Student: The target is COP9 signalosome complex subunit 2 from Rhabditida.

Target sequence: MDLLQHFYETTLDALKDAKNERLWFKTNTKLGKLFFDLHEFGKLEKIVKQLKFSCKNEMGEEDQRKGTQLLEIYALEIQMYTEQKNNKALKSVYELATQAIHTKSAIPHPLILGTIRGNF

Starting binder: GDESDEDDDEDPEERLRRFVRRAMKKAKPILKAMVALQRELREMARENGDDEEARERLEEKEDIAEEAFEDLFDEAAKEFLREQREEEDD

The two are predicted to dock like this:
Amino acid sequence: MDLLQHFYETTLDALKDAKNERLWFKTNTKLGKLFFDLHEFGKLEKIVKQLKFSCKNEMGEEDQRKGTQLLEIYALEIQMYTEQKNNKALKSVYELATQAIHTKSAIPHPLILGTIRGNF
Amino acid sequence: GDESDEDDDEDPEERLRRFVRRAMKKAKPILKAMVALQRELREMARENGDDEEARERLEEKEDIAEEAFEDLFDEAAKEFLREQREEEDD
């Protein structure tokens, strides 16, 4: 486990230094999915915070061009809160995910849509 | 060069460690290639992007490198999770 986590984190650092935001986001999301499968929800929450921060502009506002990325984050949160049975947080995230879908920022991957819709 | 069969008597954890170390070694040159490709794409955009064919070739190379990167992480994660849950394999 520690070696695999080190593999992810070393790569994330290199991608951040190279300013490859797209692959940094994808790799960090994969690490989050791994933590979800391992039930490491504390570590998953830290990943979600980092991903959400990456979707904000310099003014601290949500970047409208990041709609697809936001939906991926919300799908992770929906899975996490469903497993934790945190219905209050689940309702809040579901409302955010619905709003992001209505903005039509991107067409998310069908599995992500199914995760959001299947949990509602 | 890895010996594929004669070292297979190792326990599963040692096999996983070797697999992840190999993935880390493969990731470095792919990352270097991706940094170079991103740099070229940024320089083409500054030159007013007048060669669409060259831009498309660089973007295709970037997509291939991204897929290779993702495969390394997916394989490592699948191997780890399979060993964690390997008591009732269906």

Tutor: All the structures and effects we discuss are computational predictions of the binding interface, not measurements.

Student: The first trial makes E52P and L81F in the binder. E52 has no steady partner, while L81 rests against target L34, D37 and L38. What happens?

Tutor: Predicted affinity falls, and no reliable pose emerges. Proline may disrupt the second helix, or phenylalanine may crowd its neighbors.

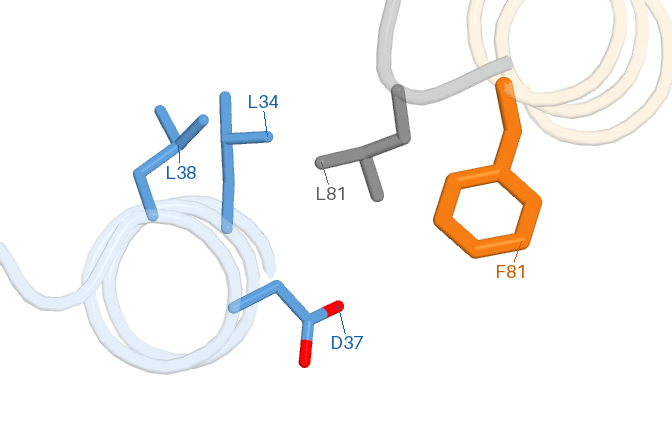
L81F laid onto the earlier pose near target L34, D37 and L38, with the old side chain gray, the new one orange and target residues blue. Each close-up shows one of several predicted models, with close polar atoms joined by dashes; the text counts only contacts that most of the models share.

Student: What about E66Y with F69R? Both original residues touch target L23; E66 also pairs with K26, and F69 meets T11.

Tutor: Predicted affinity decreases, with the binder's placement uncertain. Losing a salt bridge and putting a charge against leucine could each be costly.

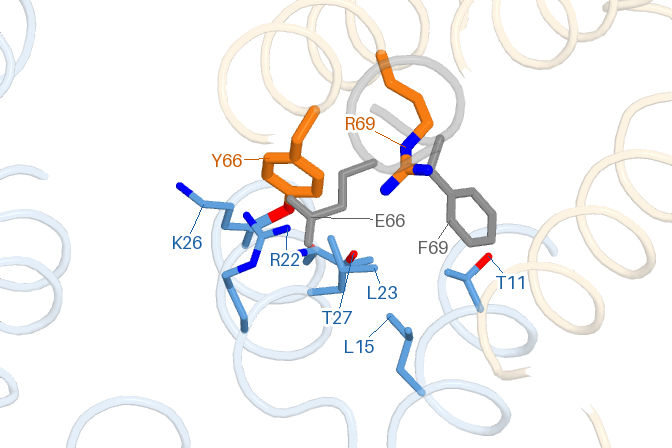
E66Y and F69R near target T11, L23 and K26.

Student: Next are M24E and E53G. M24 lies against target F7, and E53 makes no lasting contact.

Tutor: This is a poorer predicted binder, lacking a dependable pose. Glycine can loosen a helix, but the pair doesn't show which substitution matters.

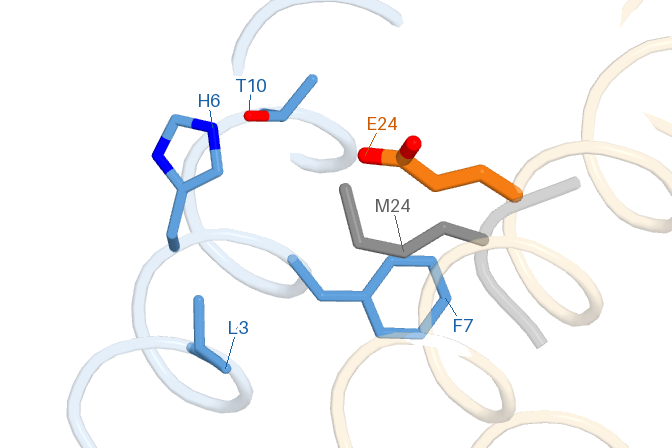
M24E near target L3 and F7.

Student: And A23Q with M34L? A23 touches target F7, and M34 touches target L23.

Tutor: Predicted affinity rises, making this the working design. Q23 stays against F7, binder L34 only grazes L23, and E70 now reaches L23. Some contact with target A14 and A18 disappears, so the contacts don't clearly explain the gain.

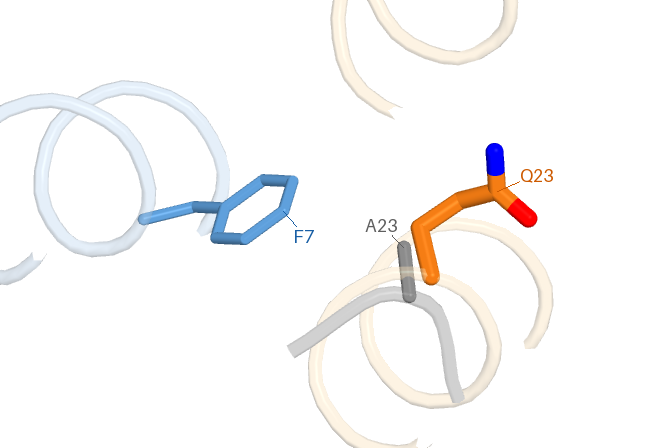
A23Q beside target F7.

Student: Now Q38V, F69L and Q84A. Q38 brushes target A18 and N20, F69 covers T11 and L23, and Q84 meets L38.

Tutor: Predicted affinity falls sharply, and the pose is unresolved. Leucine may fill the phenylalanine's space poorly, though all three side chains shrink together.

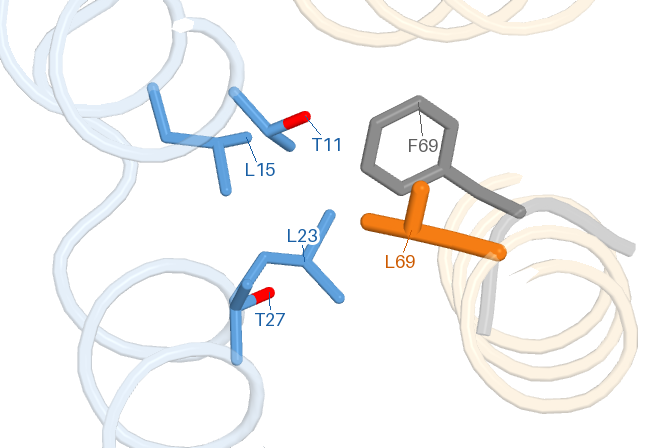
F69L near target T11, L15, L23 and T27.

Student: How about M24F and L31M? M24 contacts target L3 and F7, and L31 contacts L15.

Tutor: Predicted affinity decreases. F24 touches F7 and T10, and M31 reaches A14 and L15, but both position 24 and R21 lose target L3. The new hydrophobic contacts apparently don't compensate.

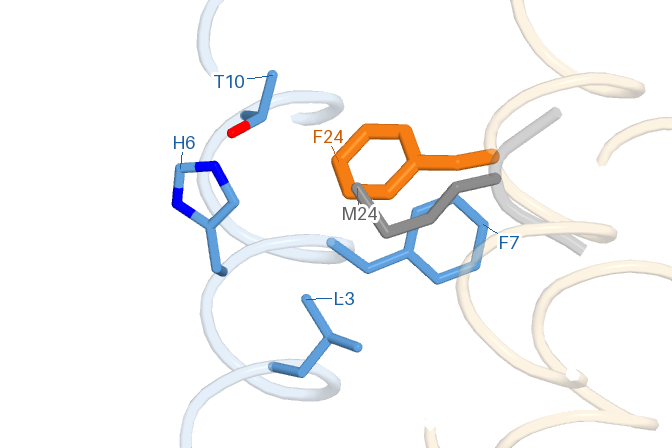
M24F near target L3, F7 and T10.

Student: Then Q23V, E66D and A77V. Q23 touches target F7, E66 pairs with R22 and touches L23, and A77 skims Y8 and L34.

Tutor: The result is a much poorer predicted binder, with no trustworthy placement. Aspartate keeps the charge but shortens its reach, and valine suits helices less well than the residues it replaces.

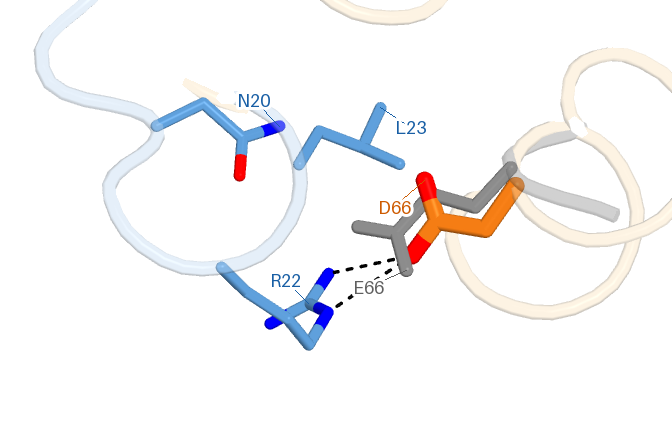
E66D near target N20, R22 and L23.

Student: What if E66D comes with A27K, replacing an alanine against target F7?

Tutor: Again predicted affinity falls steeply and the pose is uncertain. The shared E66D is suspect, although lysine could also crowd F7.

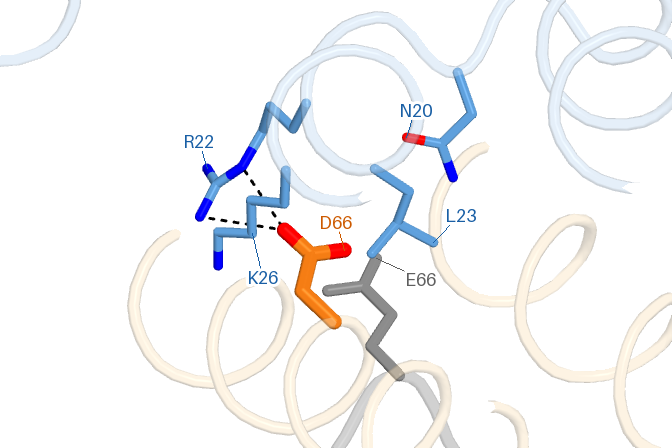
E66D near target R22, L23 and K26.

Student: Next, M24E joins F73M. M24 touches target L3 and F7, while F73 lies among F7, Y8, T11 and T27.

Tutor: Predicted affinity increases greatly, and this becomes the working design. M73 keeps those partners and adds a backbone hydrogen bond with Y8. E24 retains F7, binder F69 gains L15, and E70 pairs with K30. Flexible methionine may let the helices fit better. Since M24E also appeared in a losing trial, its effect is unclear.

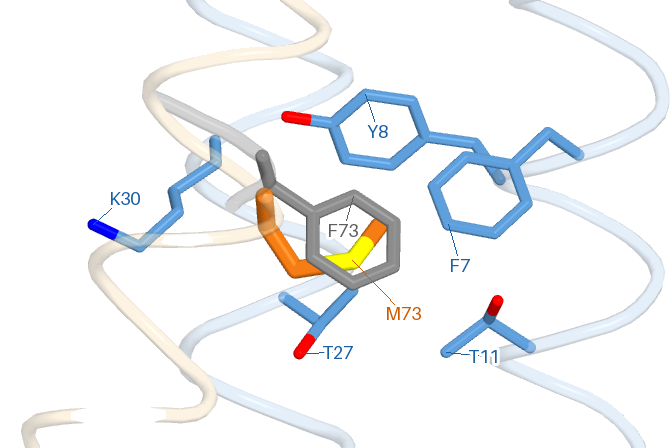
F73M among target F7, Y8, T11 and T27.

Student: What about M73Q, A77G and F80I? M73 has those contacts, A77 touches target L34, and F80 meets D2, L4, L34 and L38.

Tutor: There is a large decrease in predicted affinity, and no credible pose. Added polarity, a floppier helix and a missing ring could all weaken this largely hydrophobic patch.

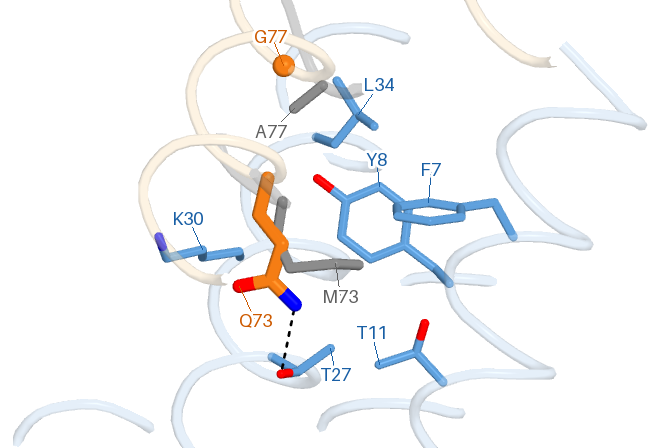
M73Q and A77G near target F7, Y8 and L34.

Student: Now V20F, A76S and A77E. V20 sits against target L3, L4 and F7, A76 against F7, and A77 against L34.

Tutor: We get a better predicted binder and a new working design. All three keep their partners, and E77 adds a hydrogen bond to Y8 and a salt bridge to K30. E70 gives up K30, and M73 loses its hydrogen bond. Fuller packing by F20 and the polar contacts of E77 are both plausible causes.

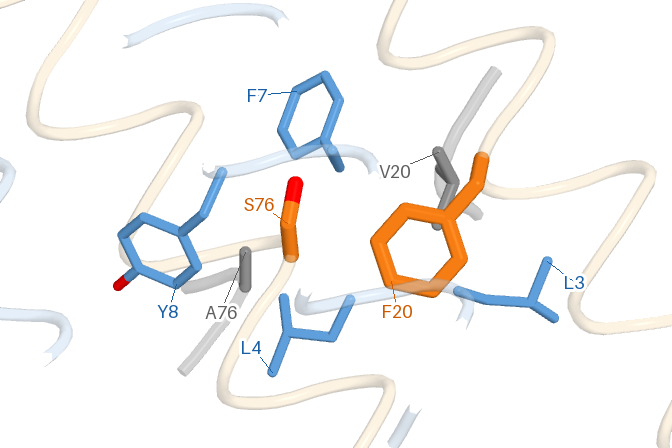
V20F and A76S near target L3, L4 and F7.

Student: And F20I with Q38V? F20 covers target L3, L4 and F7, while Q38 grazes A18 and K19.

Tutor: Predicted affinity falls a long way, leaving the placement in doubt. Isoleucine may cover less of the patch, yet the similar valine was tolerated earlier. Q38V has now accompanied two large losses, so it may be responsible.

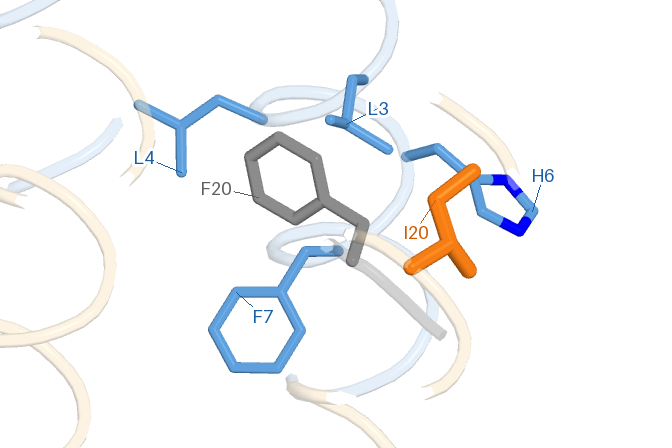
F20I near target L3, L4 and F7.

Student: Then L34F and E70N. Binder L34 lightly touches target N20 and L23; E70 rests on L23 and pairs with K26.

Tutor: That gives a far poorer predicted binder, without a settled pose. Asparagine cannot form the salt bridge, and the ring may be too bulky.

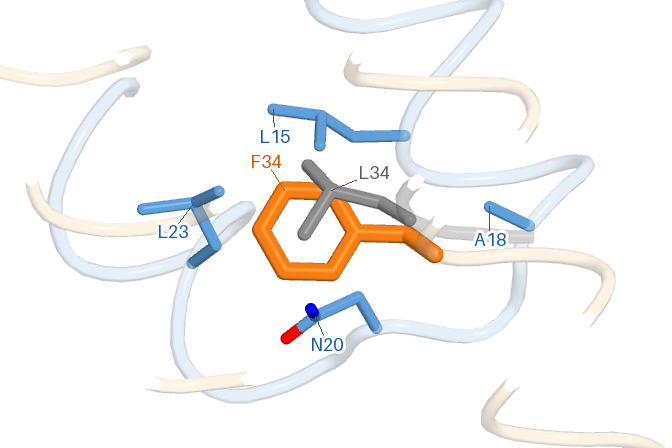
L34F near target N20 and L23.

Student: What do V35A and F80Y do? V35 contacts target A18, and F80 contacts M1 and L4.

Tutor: Predicted affinity increases, so the working design takes both. A35 just brushes A18, while Y80 keeps the ring's contacts and hydrogen-bonds to the backbone of M1. The added hydroxyl is a likely contributor, though it isn't tested alone.

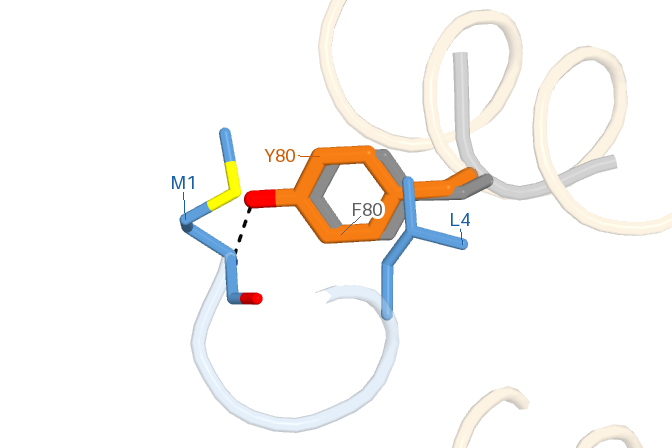
F80Y beside target M1 and L4.

Student: Next are R21Q and L31G. R21 has no regular partner, whereas L31 lies against target T11, A14 and L15.

Tutor: Predicted affinity falls. Q21 stays unengaged, and G31 merely skims A18. Binder E66 gains a hydrogen bond to N20, but that apparently can't replace the leucine's packing.

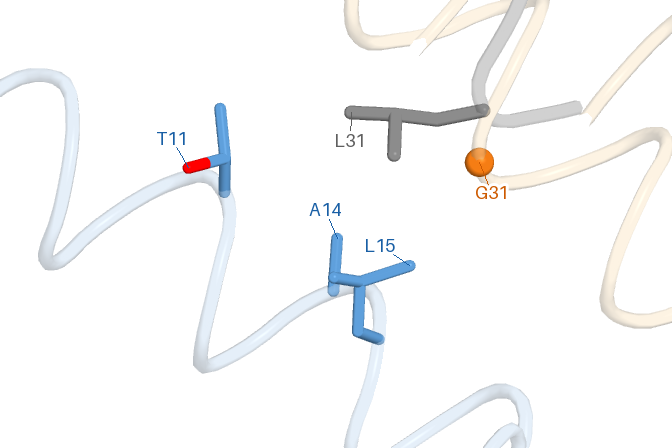
L31G near target T11, A14 and L15.

Student: And L31G with K28R, where K28 has no steady target contact?

Tutor: Predicted affinity again decreases, and neither new residue holds a contact. With both companion substitutions uninvolved at the interface, L31G is the likely cause, through lost packing or a less stable helix.

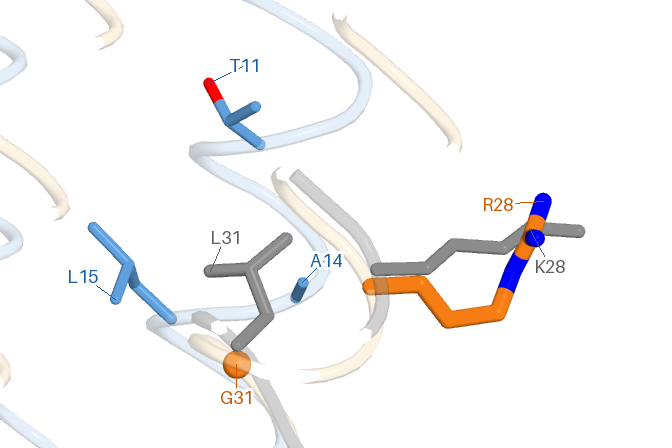
L31G and K28R, with target T11, A14 and L15.

Student: Which design is best overall?

Tutor: The working design carrying V20F, A23Q, M24E, M34L, V35A, F73M, A76S, A77E and F80Y. It is a much better predicted binder than the start, with a confidently modelled interface.

Final sequence: GDESDEDDDEDPEERLRRFFRRQEKKAKPILKALAALQRELREMARENGDDEEARERLEEKEDIAEEAFEDLMDESEKEYLREQREEEDD

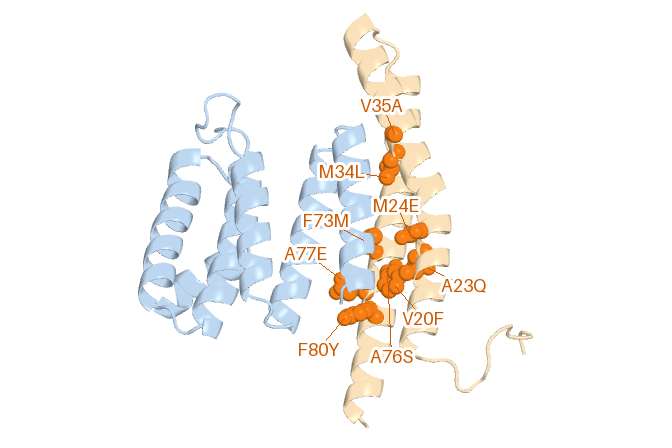
The final complex, with the target pale blue, the binder pale orange and side chains that differ from the start as orange spheres.

Student: What does this target want from a binder?

Tutor: The predictions favor hydrophobic coverage of its helices: binder F20 over target L3, L4 and F7, M73 against F7 and Y8, L31 against T11, A14 and L15, and F69 across T11, L15, L23 and T27. Binder Y80 supplies a ring and hydroxyl at target M1, and L81 covers L34.

Alongside that surface, they favor acidic side chains reaching the target's positive charges: E66 to R22, E70 to K26, and D74 and E77 to K30.

They disfavor glycine at 31 most clearly. Shortening E66, placing valine at 38, replacing F69 or E70, and adding glycine or proline to the second helix also accompany losses, though each comes with other substitutions.